Design review of a minibinder against a Rhizobium meliloti flavin reductase family protein

An aspartate stands out on one strand of this binding site, with an arginine close by and leucines, a valine and a pair of prolines making up much of the remaining surface. The target is a flavin reductase family protein from Rhizobium meliloti, and the design is a 72-residue minibinder that faces it with four strands and their loops. All structures and binding effects described here are computed, and none has been measured.

Target sequence: MDAVFNTTPTAIDKETLRSTFAVVPGPVSIITLGNRTERYGATAGSLISLSLEPPLIGFAMKRGSGLLMRLSLGTRFGVSVLAAGQEEAARDFAESERDRFERTPWCEESGVPRIDDALAWFACDVVARHEAGDHEIVVGLVTIAERSLRQALLFAERRFHAFSSHPANKDQSQ

Starting binder: MVLYKKREEDEDGKYYTYESIERQANGLFKAVFIGRDYDDTSGAYVAGADNLTEEEAEAFLAEQKEEFKKRR

The two are predicted to dock like this:
Amino acid sequence: MDAVFNTTPTAIDKETLRSTFAVVPGPVSIITLGNRTERYGATAGSLISLSLEPPLIGFAMKRGSGLLMRLSLGTRFGVSVLAAGQEEAARDFAESERDRFERTPWCEESGVPRIDDALAWFACDVVARHEAGDHEIVVGLVTIAERSLRQALLFAERRFHAFSSHPANKDQSQ
Amino acid sequence: MVLYKKREEDEDGKYYTYESIERQANGLFKAVFIGRDYDDTSGAYVAGADNLTEEEAEAFLAEQKEEFKKRR
């Protein structure tokens, strides 16, 4: 017997979609490329783990962005996952085409910029780009991954939050 | 639709290769080859081709792998 799933698609209101997704907490990362002489960076809120073998991560970026136009196949890029307290860096790399690196401490690591004191670091090479509506998903092959013990920076409700353990996760035994 | 993705490490750990074959909307295939020396920050060896048959995609990747290894 064949099962029929009868769903009636309706056009989702764009404001409903935007406001609903805004409550979903996500990481905050800075995607970087270039070198000490010519460097670029942009804030991304869509970092995802895709595969362990091969080791792949991804993020989405709006088509037409300057950073995306520079992320051709084989390009090395860095991902600095931000920690609590790095909100100003997140804002600076989201809004300005100016040298965003002037006010945010950084160093060169594996041939690309790395934001100092971040929660996590990935060095990657672009291995694929896939269209997804008004964005592209960039897929990076991870060559280096490092983490720190810092508290994570989250974004939800159009606001930054510091990650905190849920009270239910605290030791309840006496 | 992706047929496969494969990363291989050099036996001495000096480079990697990455290959993929994807089915395109027109039913033909796109192939991508990347080879990179870990200590070379200037760039990767990158080669791609589209509108291939499956056999052509496999041959393309084999040729690019040999060319990358030869230039090292």

Each mutant is built from the best design so far, called the incumbent, and judged against it.

The first mutant is R7->K + Y16->E + V32->T. In the starting binder, R7 on strand 1 and Y16 on strand 2 both rest against target L141, Y16 also hydrogen bonds to target D125, and V32 on strand 3 meets target L73. Next to the incumbent, this mutant is predicted to bind worse. It has no reliable modelled pose, so its contacts are unknown. A glutamate near D125 could be repelled, but the blame cannot be divided among the replacements.

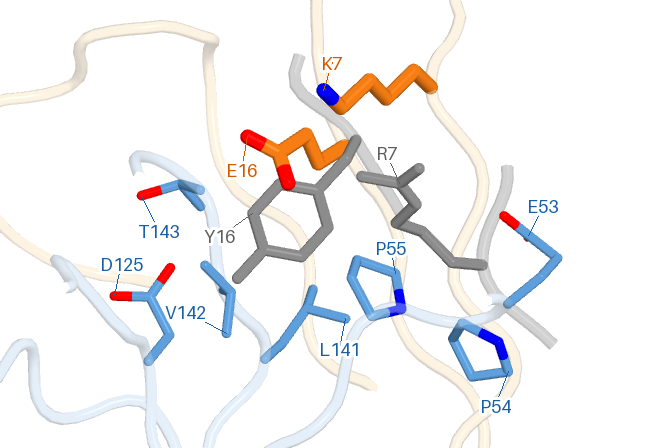
R7->K and Y16->E are overlaid on the earlier pose near target P54, D125 and L141, with old side chains gray, new ones orange and target residues blue. Only one of the repeated predictions is pictured each time, with dashes for its possible hydrogen bonds; the text follows the consensus of the predictions, so the two can differ.

R7->K + Y18->L + V46->F alters the same arginine beside target L141, along with Y18 on strand 2, which covers target V127 and L141, and V46 on strand 4, which meets target L73. Predicted binding deteriorates versus the incumbent. The mutant cannot be placed on the target with confidence. Both mutants so far contain R7->K, but losing the ring at 18 or adding bulk at 46 could equally be responsible.

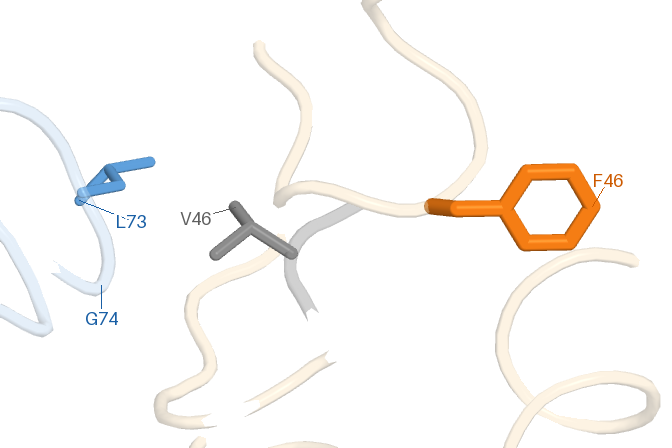
V46->F is overlaid on the earlier pose beside target L73 and G74.

Y18->W changes only the tyrosine lying over target V127 and L141. The modelled interaction benefits, and this mutant becomes the incumbent. The tryptophan keeps V127 and reaches target P54 and L56, although L141 drops out of its contacts in this model. The larger ring probably spans this hydrophobic patch more fully than tyrosine does.

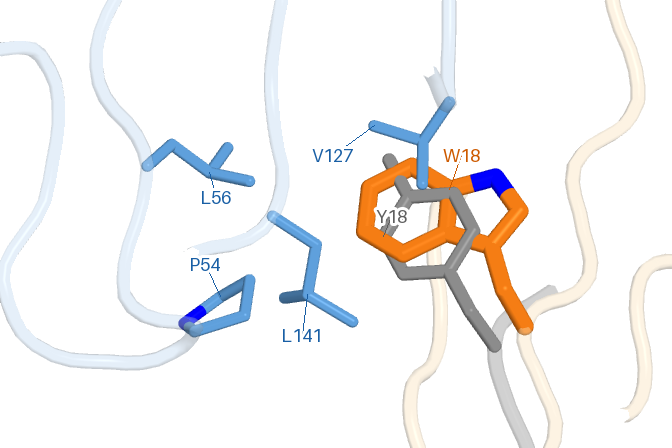
Y18->W is shown with target P54, L56, V127 and L141.

G48->E adds a side chain on strand 4, where the glycine has no consistent contact with the target. All told, the mutant is predicted to bind about as well as the incumbent, which stays. The glutamate only grazes target L73, apparently too peripheral a contact to matter.

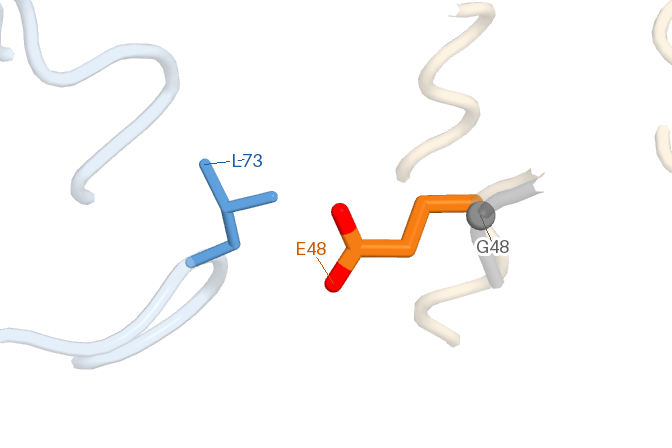
G48->E is shown beside target L73.

R36->Q replaces a strand 3 arginine that forms a salt bridge with target D125, hydrogen bonds to the backbone of target G74, and lies against both D125 and the like-charged target R76. Placed in the incumbent, it shifts predicted binding sharply for the worse. No dependable pose emerges. Glutamine can still donate hydrogen bonds, but it is shorter and neutral, which suggests that the reach and charge of arginine outweigh any repulsion from R76.

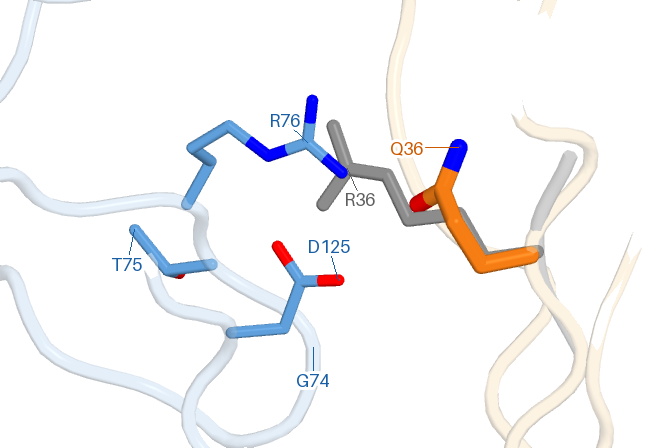
R36->Q is overlaid on the earlier pose among target G74, T75, R76 and D125.

K5->P falls in a binder loop. The lysine touches target P54 in the starting design but has no persistent contact in the incumbent. Compared with that design, the mutant is predicted to bind better, and the proline is carried forward. It makes no persistent contact either, so the contacts do not explain the gain. Proline restricts the backbone and may steady the loop leading into strand 1.

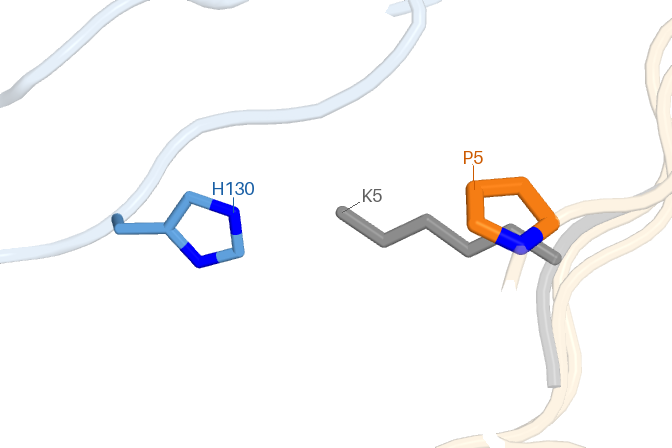
K5->P is shown with target H130.

R7->Y exchanges an arginine that now makes a salt bridge with target E53 and leans on target P55 and L141. Computed binding improves, making this the new incumbent. The tyrosine gives up the salt bridge, keeps P55 and L141, and adds target P54, while binder Y16 settles against target D125. Aromatic rings sit well against prolines, and that fit seems to be worth more here than the charge pair.

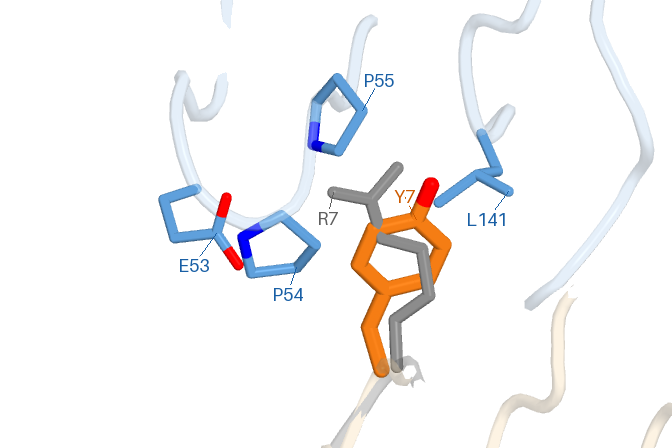
R7->Y is shown with target E53, P54, P55 and L141.

W18->E + R36->H + T41->N spans the interface. Binder W18 now covers target P54, L56, V127 and L141, R36 holds its links to target G74, R76 and D125, and the loop residue T41 rests on target G111. The predicted interaction suffers badly. The model offers no trustworthy arrangement of the complex. Putting a charge on the hydrophobic patch and removing the arginine are both plausible causes, the latter in line with R36->Q. The effect of T41->N cannot be separated out.

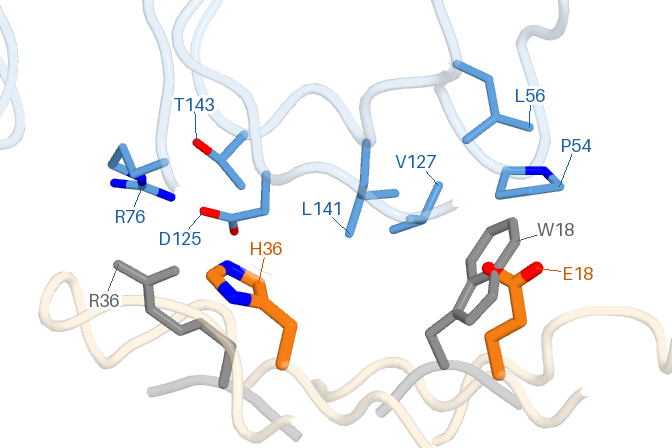
R36->H and W18->E are shown with target P54, L56, R76, D125, V127 and L141.

V46->I adds one carbon to the strand 4 valine that sits against target L73. On balance, the mutant is expected to bind more weakly, and valine stays. The isoleucine only brushes target L73 and G74. The larger side chain apparently seats less well, a reading compatible with the earlier mutant containing V46->F.

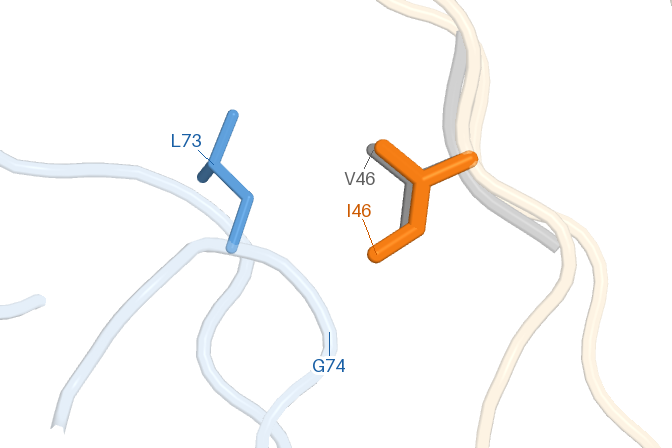
V46->I is shown beside target L73 and G74.

E9->P + A25->P + G48->E changes positions in strand 1, a loop and strand 4, none of which is in steady touch with the target. Together in the incumbent, they produce a large favorable shift in predicted binding, and all three are kept. Neither proline makes a lasting contact, E48 again just grazes target L73, and binder Y16 loses its packing against target D125, so the contacts do not account for the gain. Since G48->E alone makes little difference in an earlier incumbent, stiffening by the prolines is a reasonable guess, but neither is tested alone.

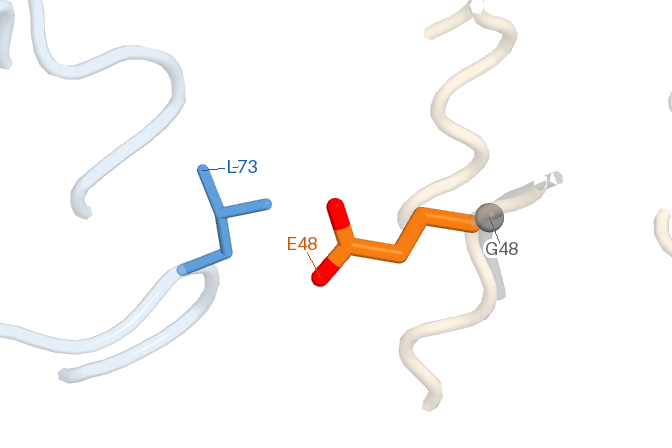
The G48->E replacement of this mutant is shown beside target L73.

R36->Y puts a ring in place of the arginine that pairs with target D125, bonds to the G74 backbone and lies along R76. Next to the incumbent, the mutant is predicted to bind far worse. The tyrosine still lies against R76 and D125 but makes neither polar link. Binder I34 gains contact with G74, while binder Y38 and T41 lose their hold on target R76, T143 and G111. As with glutamine and histidine, the likely lesson is that filling this space cannot substitute for the chemistry of arginine, which may also position the following loop.

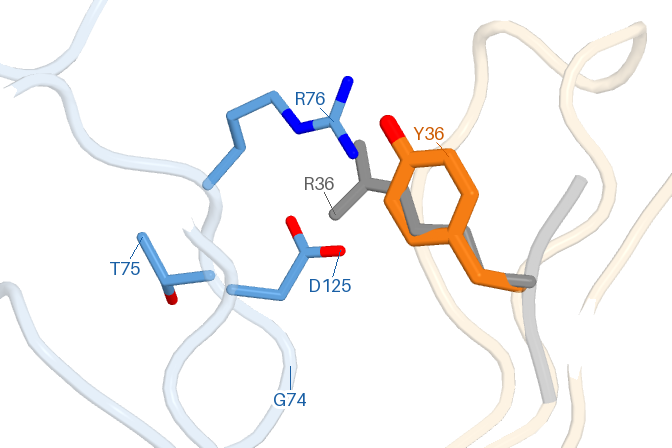
R36->Y is shown among target G74, T75, R76 and D125.

D40->Y lies in that binder loop, where the aspartate makes only glancing contact with target R76. Modelled binding declines relative to the incumbent. The tyrosine lies against target R76, S110 and G111, but binder T41 loses its own contact with G111. The ring may simply displace its neighbor, and removing a negative charge near R76 could add to the cost.

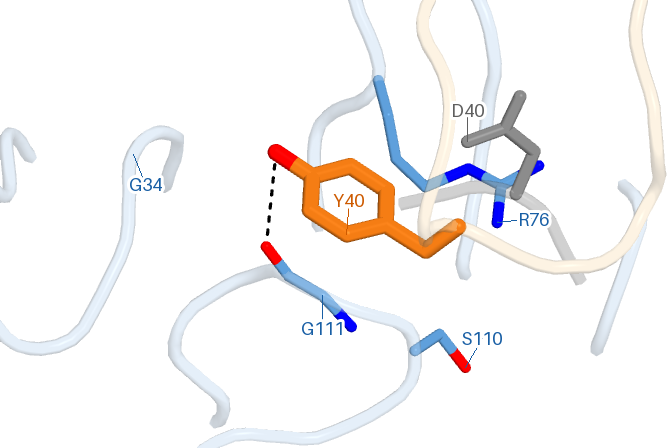
D40->Y is shown with target G34, R76, S110 and G111.

Y7->E + V32->K + Y38->H replaces the ring on target P54, P55 and L141, the valine on target L73, and a loop tyrosine that touches target T143 and makes a backbone hydrogen bond to target R76. The computed interaction suffers severely. Without a credible pose, the new contacts cannot be read. Charged side chains probably suit the nonpolar partners of positions 7 and 32 poorly, though no single replacement can be held responsible.

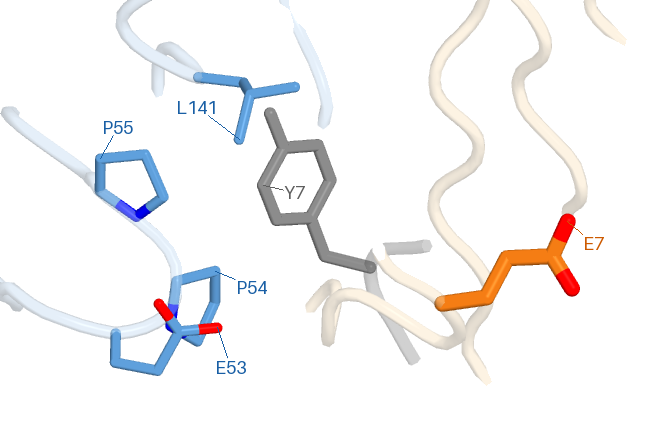
Y7->E is overlaid on the earlier pose near target E53, P54, P55 and L141.

Y7->F + W18->Y + Y38->K changes both rings on the target patch formed by P54, P55, L56, V127 and L141, plus the tyrosine beside target R76 and T143. All told, the mutant is predicted to bind more weakly. F7 keeps the contacts of Y7, and binder P5 now touches P54. However, Y18 does not reach L56, and K38 only skims R76, without the backbone bond or the T143 contact. Positions 18 and 38 are thus the likelier sources of the loss, the former agreeing with Y18->W.

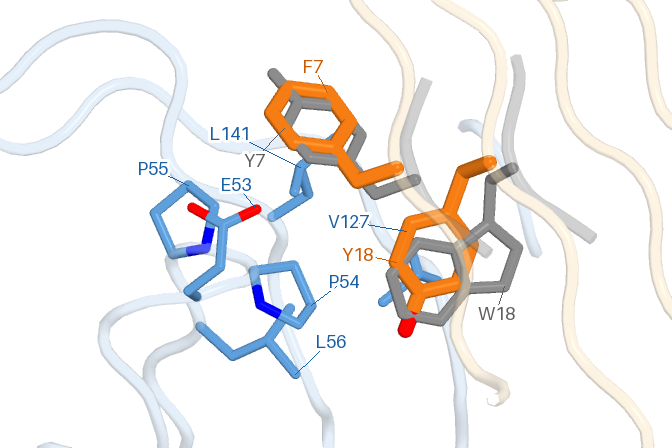
W18->Y and Y7->F are shown with target P54, P55, L56, V127 and L141.

V32->I + I34->T + Y38->F alters the strand 3 residues that meet target L73 and V127, respectively, and the same loop tyrosine at target R76 and T143. In the incumbent, these replacements shift predicted binding unfavorably. I32 and F38 preserve the earlier contacts, whereas T34 leaves V127 and scarcely reaches target G74. The smaller, more polar residue at 34 is the leading suspect, although it is not isolated.

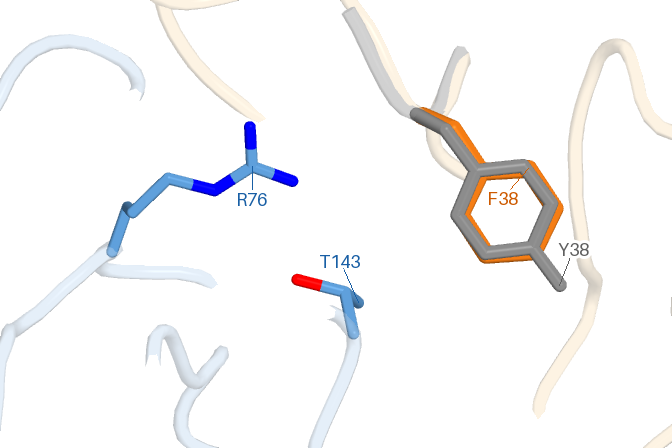
Y38->F is shown with target R76 and T143.

I34->F enlarges the strand 3 side chain resting on target V127. Against the incumbent, the mutant is predicted to bind far worse. The phenylalanine keeps V127 and adds target G74 and D125, while binder A44 loses its contact with G74. Both added residues are partners of binder R36, so the ring may crowd that polar cluster. Together with the threonine mutant, this suggests that position 34 needs a nonpolar side chain of moderate size.

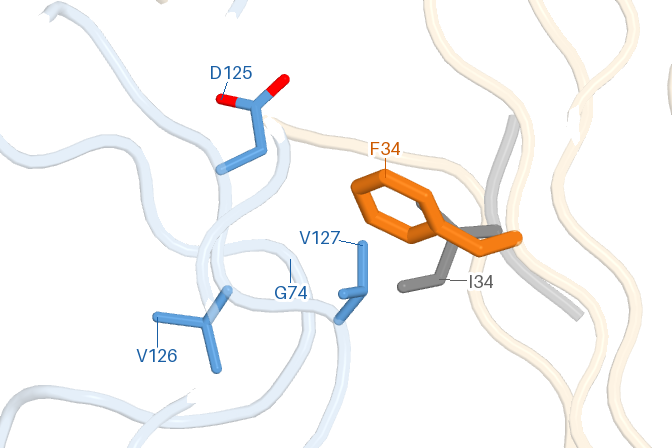
I34->F is shown with target G74, D125, V126 and V127.

The best design overall carries K5->P + R7->Y + E9->P + Y18->W + A25->P + G48->E. It is predicted to bind far better than the starting binder, and its interface is modelled with confidence.

Final binder: MVLYPKYEPDEDGKYYTWESIERQPNGLFKAVFIGRDYDDTSGAYVAEADNLTEEEAEAFLAEQKEEFKKRR

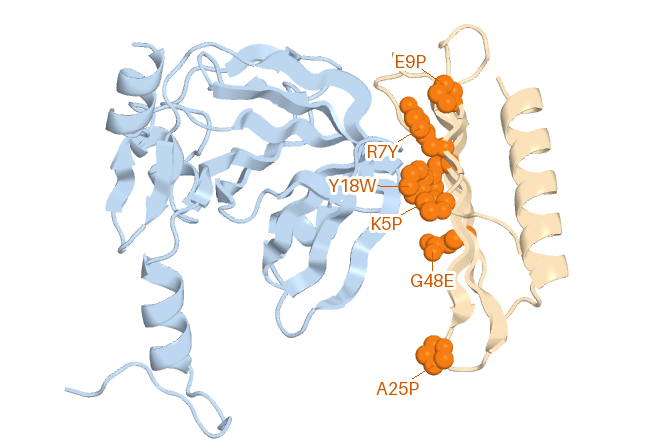
The final complex is shown with the target pale blue, the binder pale orange and the side chains that differ from the start as orange spheres.

For this target, the predictions favor an arginine anchor beside a well-covered hydrophobic patch. Binder R36 supplies the anchor by pairing with target D125 and bonding to the G74 backbone, and binder Y16 also hydrogen bonds to D125. The patch is best served by tryptophan at binder position 18, reaching target P54, L56, V127 and L141, and by an aromatic ring at 7 against target P54 and P55. Compact aliphatic residues appear to suit the surface nearby, with binder I34 on target V127 and binder V32 and V46 on target L73. At the edge, binder Y38 meets target R76 and T143, contacts that phenylalanine also keeps, while binder T41 and A44 rest on target G111 and G74.

The predictions also favor proline at binder position 5 and, as a group, prolines at 9 and 25 with glutamate at 48, despite little direct contact. They argue against replacing R36, enlarging 34 or 46, or putting a bulky ring at 40. Less directly, since the evidence comes from combined replacements, they discourage charged or small polar side chains opposite the target's nonpolar surface.